# Mutating a minibinder against a bacterial HhH-GPD domain-containing protein

The target is a bacterial HhH-GPD domain-containing protein.

Target sequence: MKTDKQKAIAKAVLERYPESYSEMLGIDLAKNTPAPLFQWLNCALLMSARISASQAQRAAGALFTAGFTTPDKMAKTNWDERVKVLNKNGYARYDESTARYIADTTAKLKEDYGGDLRKLREEAGHDPEAERKLLKEFKGIGDVGADIFLREVQTAWDELYPFVDSRAAKAAENLGLDPAPKALSRLANGPGELARLLTGLVQTDLDNAGNDILKAAA

Starting binder sequence: MSEAEKLLEQLRQESFQAHVENLAAYREGLANGENPALVSGKLTYEQDEVVDKIQDAYIAVAVAEGVSEEEAEARFKQAYQQVVDEAYAVFQ

Backbone model:
Amino acid sequence: MKTDKQKAIAKAVLERYPESYSEMLGIDLAKNTPAPLFQWLNCALLMSARISASQAQRAAGALFTAGFTTPDKMAKTNWDERVKVLNKNGYARYDESTARYIADTTAKLKEDYGGDLRKLREEAGHDPEAERKLLKEFKGIGDVGADIFLREVQTAWDELYPFVDSRAAKAAENLGLDPAPKALSRLANGPGELARLLTGLVQTDLDNAGNDILKAAA
Amino acid sequence: MSEAEKLLEQLRQESFQAHVENLAAYREGLANGENPALVSGKLTYEQDEVVDKIQDAYIAVAVAEGVSEEEAEARFKQAYQQVVDEAYAVFQ
């Protein structure tokens, strides 16, 4: 496929899906500060369950609106408070186990990293494979959650860029794009736009919007 | 009783008591002075997997009976929420 056609497809994806999930939630990952990183870790946790991305996003937003925005604030919440917020916002199927995971994740982050995921990055030596392994040590963060987290954190952690997880690569292939990280990065202006493009590619698959995207790009 | 209705009854049988025991464990942890932020119910990932298998079976049967997948998911979600609400009512 010619580069101009691939750029047209990427533009159509970005026009239909202009924001990454963290941006939709008002999380400024580019600042590389502890609270946004913590908030994004919790979003990645919620999005890794068998729940639609929109329900997970709504539930994440509700947690932040309830004030559960930092490790210290989350650590003061009770399990049943977390369950109620999740349940009321469509996260009912896994609300009890996820409420436990959120507390376990918060406690580990405070105990092992002083509440600051940048210390996880330093312990990993700024190495993407090591970062991924350390992230998966949090209960509730598996392959899917780690991939979702790193997909957008490449905005702030430059050793990740260009990062393309297997789910996003598959979504790119489904639209006829070259899924290689270097090839996809040429379709985006920097790590922030790459995160938006990858999020939009996955949303294209989830919405079954691939034909609409190809038509718009023509 | 239809196969779909049997699967919703199985959901109740597999999950009602688990939720009651989960809430009892949470209340016991609080009464024992455990850290309220860390004490939680005893529900485990294995219980989520049990319910996931019932959900998958229910959706397949309901779709085979002519229900849309979207409606089948909504019916299962409602049935699950009813079980949870009934379990919580034990402690009201």

Every structure here, and every gain, loss or neutral effect, is computed rather than measured.

## Asn22Ile

Asn22Ile, in the binder's first helix, ranks far lower than the starting design. Asn22 hydrogen-bonds to target Glu96, which an isoleucine side chain cannot do. The variant has no reliably modelled pose, so blaming the lost bond is an inference. Asn22 stays.

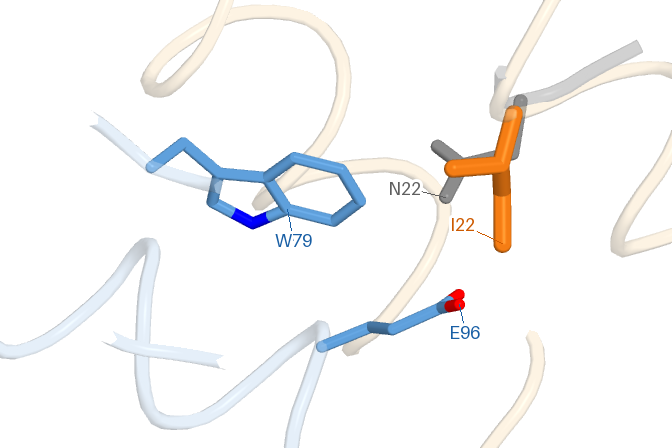
Asn22Ile laid onto the earlier pose near target Trp79 and Glu96, with the old side chain gray, the new one orange and target residues blue. The close-ups each come from a single predicted structure, whose polar contacts are dashed; some don't hold up in repeat predictions, and the text doesn't count them.

## Tyr45Asp

Tyr45Asp, in the second helix, is a predicted gain. Tyr45 rests against target Tyr101 and hydrogen-bonds to it; aspartate keeps a hydrogen bond there and adds a salt bridge to target Arg100. Binder Thr44 also picks up target Ser97 and Arg100, while some packing shifts elsewhere. Charge pairing probably explains the gain, and this variant becomes the working design.

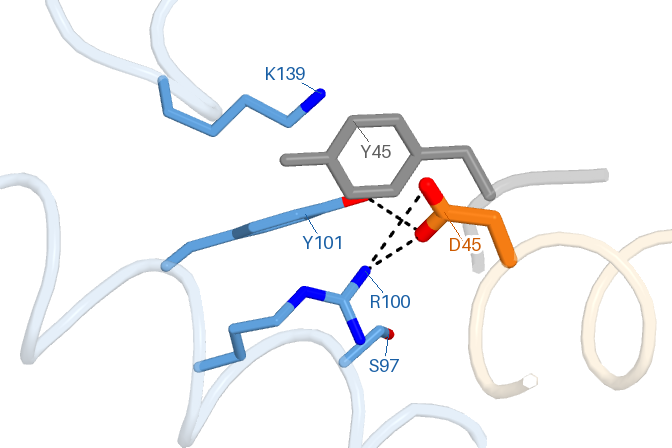
Tyr45Asp with target Ser97, Arg100, Tyr101 and Lys139.

## Asp56Leu

Predicted binding is weaker with Asp56Leu, further along the second helix. Asp56 forms a salt bridge with target Arg50, whereas the uncharged leucine finds no lasting partner. Binder Thr44 also loses its new contacts. The site appears to prefer a negative charge, and Asp56 is retained.

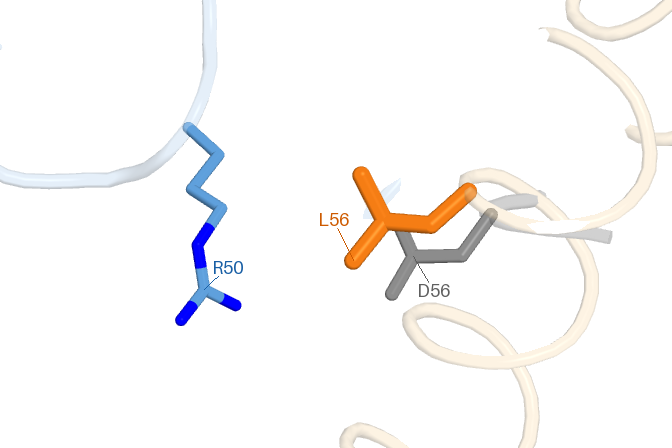
Asp56Leu beside target Arg50.

## Ala37Phe

Ala37Phe, in the loop between the first two helices, is predicted to stabilize the complex greatly. Alanine offers only a backbone hydrogen bond to target Arg82. Phenylalanine preserves it and settles against target Met74, Ala75, Arg82, Ala103 and Thr106, plausibly covering a largely nonpolar patch that a methyl group cannot span. The mutation is carried forward.

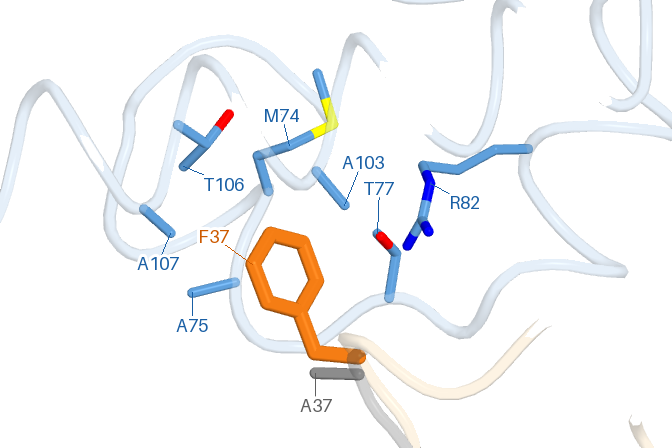
Ala37Phe among target Met74, Ala75, Arg82, Ala103 and Thr106.

## Val39Tyr and Tyr80Gln

Together, Val39Tyr in the loop and Tyr80Gln in the third helix give a large predicted loss. In the working design, Val39 only grazes target Trp79, and Tyr80 lies against target Arg93. The variant cannot be placed with confidence, and this pair alone cannot separate added loop bulk from the loss of the Tyr80 ring. Neither mutation is kept.

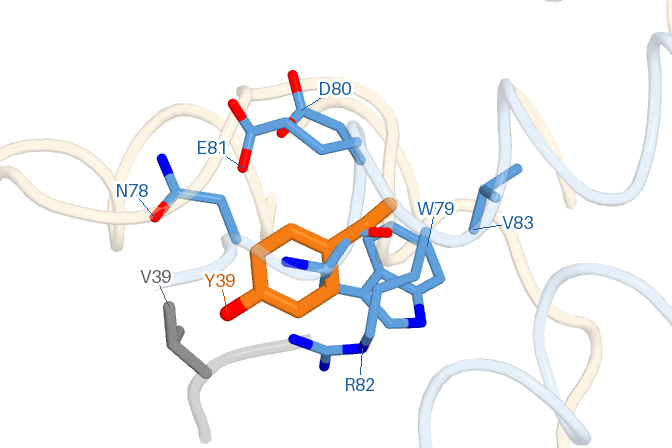
Val39Tyr laid onto the earlier pose near target Asn78, Trp79 and Asp80.

## Tyr80Gln

On its own, Tyr80Gln also ranks far below the working design. Again no dependable pose emerges. An aromatic ring gives target Arg93 a broad, flat surface that flexible glutamine probably cannot replace. This mutation is enough to account for the preceding loss, leaving the effect of Val39Tyr unknown. Tyr80 stays.

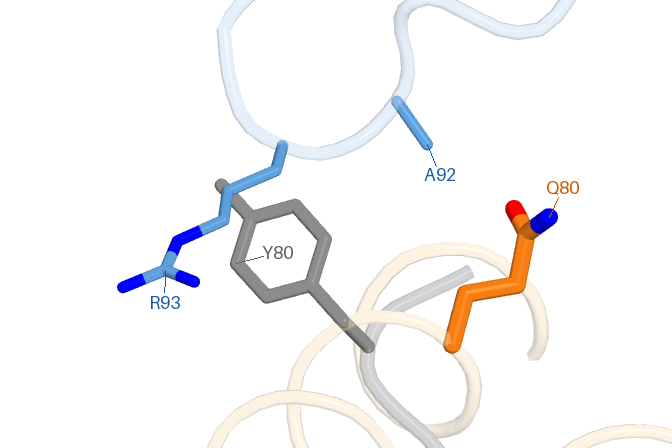
Tyr80Gln with target Ala92 and Arg93.

## Gly41Tyr and Asp48Glu

Combining Gly41Tyr in the loop with Asp48Glu in the second helix is computed to be highly unfavorable. Gly41 just brushes target Trp79 and Arg100. Asp48 holds target Arg93 through a salt bridge and a backbone hydrogen bond, touches target Tyr94 and hydrogen-bonds to target Ser97. Tyrosine may crowd or distort the loop, but the pose is uncertain and neither mutation is isolated. The pair is set aside.

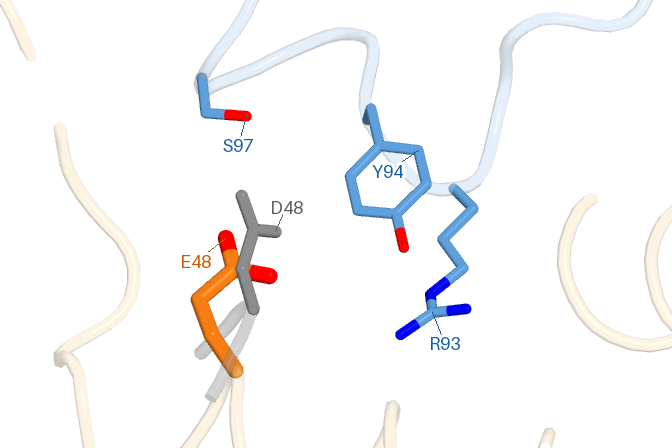
Asp48Glu with target Arg93, Tyr94 and Ser97.

## Gln55Asp

Gln55Asp, in the second helix, is predicted to destabilize the complex. Gln55 leans on target Arg50; aspartate instead forms a salt bridge with target Arg93, while binder Asp52 gains one with Arg50. These seemingly helpful contacts do not explain the loss. The working design keeps Gln55.

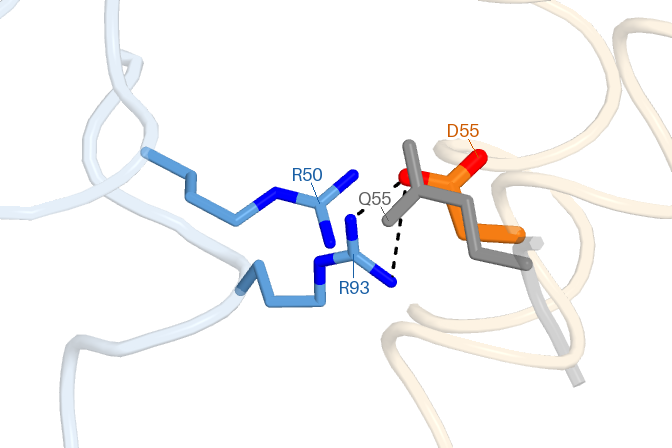
Gln55Asp with target Arg50 and Arg93.

## Val51Tyr

Predicted binding is much weaker with Val51Tyr, also in the second helix. The compact valine sits against target Arg93, and the variant yields no trustworthy pose. A much larger side chain may displace this arginine, which several binder residues share. Val51 remains.

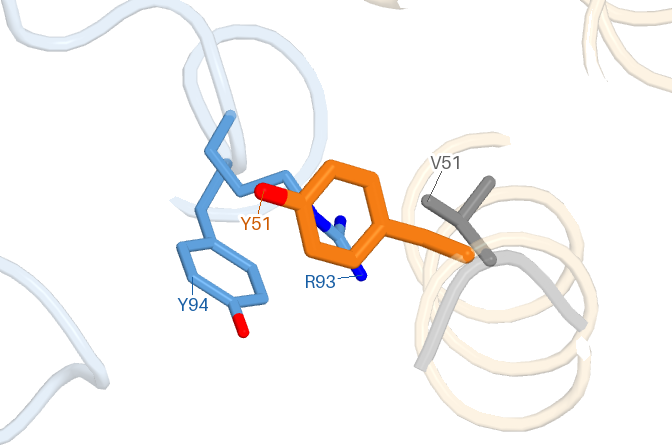
Val51Tyr laid onto the earlier pose beside target Arg93 and Tyr94.

## Phe37Leu and Asp48Glu

The variant carrying Phe37Leu and Asp48Glu ranks lower. Leu37 keeps the backbone bond to target Arg82, but its packing shrinks to target Ala75 and Ala103. Of the Asp48 contacts, Glu48 retains only the salt bridge to target Arg93, and binder Asp52 loses its hydrogen bond to target Tyr94. Either site could be responsible, and the working design is unchanged.

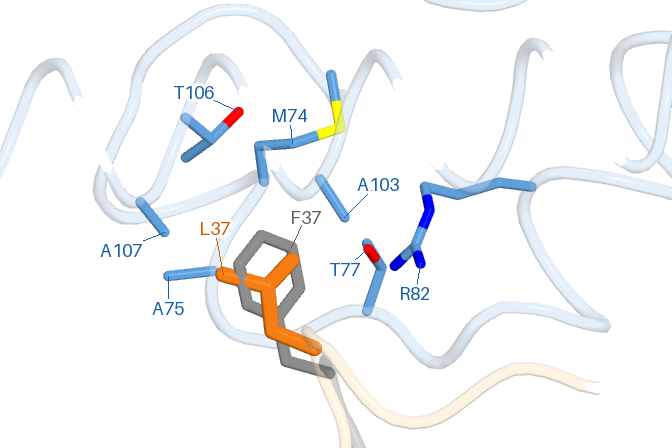
Phe37Leu among target Met74, Ala75, Arg82, Ala103 and Thr106.

## Tyr26Phe

A large predicted loss follows from Tyr26Phe in the first helix. Tyr26 nestles against target Trp79 and Asp80 and hydrogen-bonds to the latter. Phenylalanine lacks only the hydroxyl, which suggests that this bond matters greatly, although the variant has no reliable pose to inspect. Tyr26 is kept.

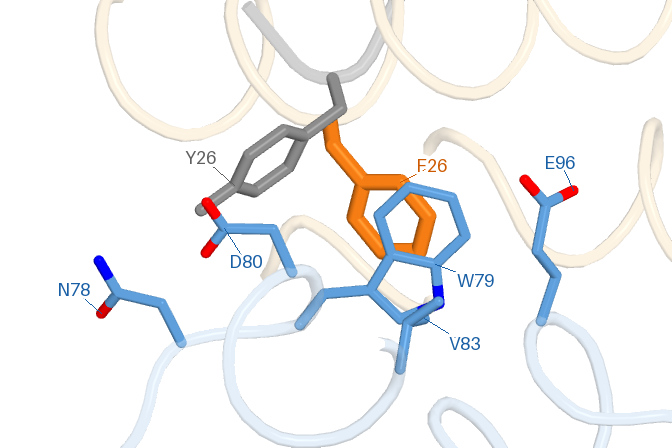
Tyr26Phe laid onto the earlier pose near target Trp79, Asp80 and Val83.

## Lys42Gly and Asp48Glu

Pairing Lys42Gly in the loop with Asp48Glu is computed to be favorable. Lys42 has no stable target partner, and glycine only skims target Trp79 and Glu96. Glu48 keeps the salt bridge to target Arg93 and touches target Ser97, giving up the aspartate's hydrogen bonds and its packing against target Tyr94.

Elsewhere, binder Leu43 gains a backbone hydrogen bond to target Arg100, binder Gln55 a hydrogen bond to Tyr94, and binder Glu73 a salt bridge to target Arg50. Glycine may let the loop settle, or help by removing a positive charge near Arg100, but neither mutation can be credited alone. Both enter the working design.

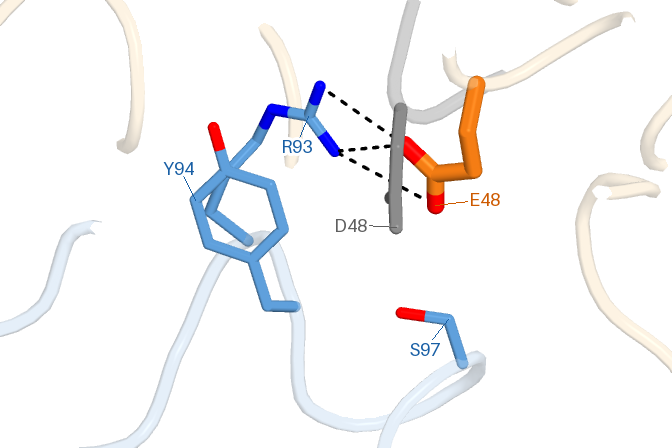
Asp48Glu beside target Arg93, Tyr94 and Ser97.

## Phe37Leu

Made alone on the updated working design, Phe37Leu leaves the ranking about level. Leucine again packs against target Ala75 and Ala103 and keeps the backbone bond to target Arg82. Binder Leu38 now reaches Ala103 too, perhaps offsetting the smaller side chain. This hints that Asp48Glu contributed to the earlier loss with Phe37Leu, though the backgrounds differ. Phe37 stays.

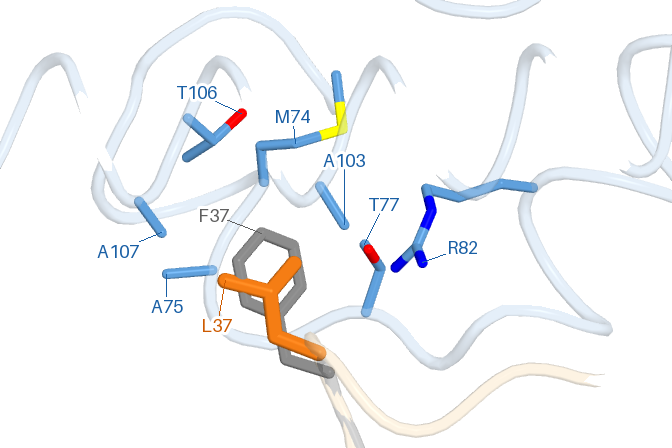
Phe37Leu with target Met74, Ala75, Arg82, Ala103 and Thr106.

## Tyr26Phe and Gln81Asn

Tyr26Phe with Gln81Asn, in the third helix, is predicted to destabilize the complex severely. Tyr26 hydrogen-bonds to target Asp80 and Gln81 to target Asn87; the variant's own contacts cannot be assigned. The shorter asparagine might not reach Asn87, but Tyr26Phe alone already gives a large loss, so the role of Gln81Asn is unresolved. Neither is adopted.

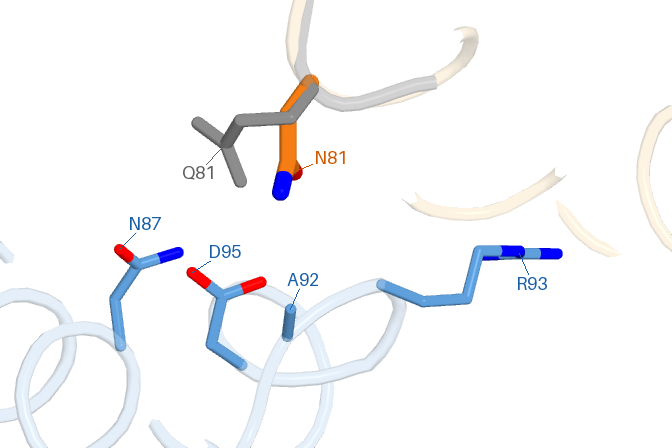
Gln81Asn laid onto the earlier pose near target Asn87, Ala92, Arg93 and Asp95.

## Pro36Thr

Pro36Thr, in the loop, is computed to be roughly neutral. Proline makes glancing contact with target Thr77, Asn78 and Trp79, and threonine only with Thr77 and Asn78. Binder His19 gains a hydrogen bond to target Glu96 and binder Leu38 meets target Ala103, without evident benefit. The position seems peripheral, and Pro36 remains.

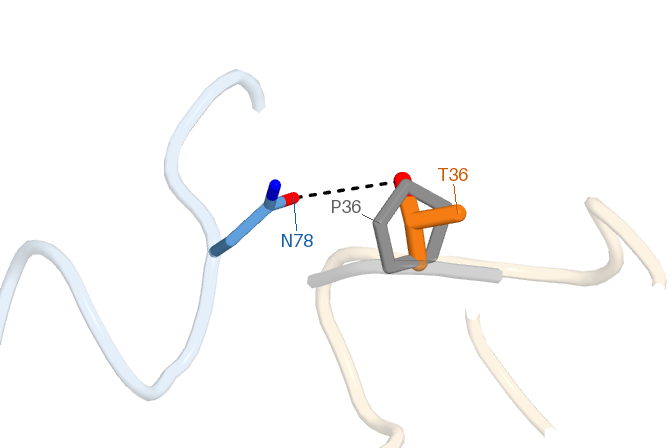
Pro36Thr beside target Asn78.

## His19Asp

His19Asp, in the first helix, ranks far lower. His19 only lightly touches target Glu96, but aspartate would bring a negative charge close to that carboxylate. Repulsion is a reasonable inference, with no dependable pose to confirm it. His19 is retained.

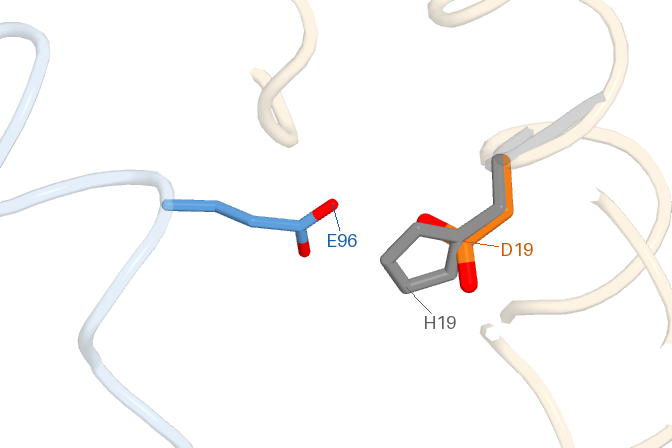
His19Asp laid onto the earlier pose beside target Glu96.

## The final design

The best design carries Ala37Phe, Lys42Gly, Tyr45Asp and Asp48Glu. It ranks far higher than the start, and its interface is confidently predicted.

Final binder sequence: MSEAEKLLEQLRQESFQAHVENLAAYREGLANGENPFLVSGGLTDEQEEVVDKIQDAYIAVAVAEGVSEEEAEARFKQAYQQVVDEAYAVFQ

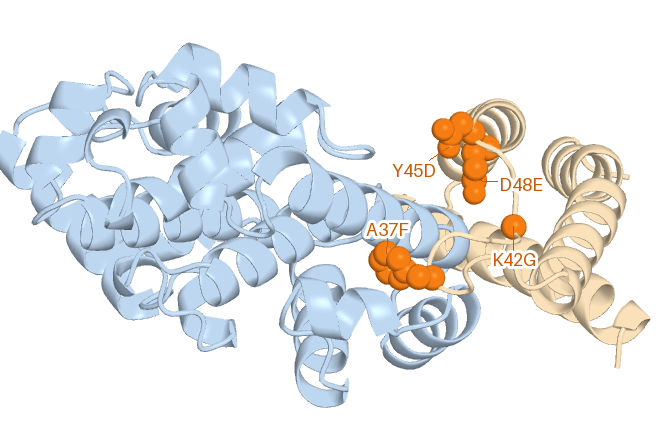
The final complex, with the target pale blue, the binder pale orange and side chains that differ from the start as orange spheres.

## What this target wants from a binder

The predictions favor acidic side chains facing the target's basic residues. In the final model, binder Asp45 pairs with target Arg100 and Lys139, binder Glu48 and Asp52 with target Arg93, and binder Asp56 and Glu73 with target Arg50. Placement matters, since another acid at binder position 55 ranks lower despite new salt bridges.

They also favor a sizeable hydrophobic residue at binder position 37, against target Ala75 and Ala103, with leucine about matching phenylalanine in the final background. Target Arg93 appears best served by compact Val51 and aromatic Tyr80 on the binder, and target Asp80 by the hydroxyl of binder Tyr26. Binder Gly42 and Glu48 are supported only as a pair.

Near target Glu96, the predictions argue against isoleucine at binder position 22 or an acid at 19. They likewise disfavor removing the charge at 56, the hydroxyl at 26 or the ring at 80, and placing a bulky ring at 51. Tyrosines at 39 and 41 occur only in poorly ranked pairs, so their individual effects remain open.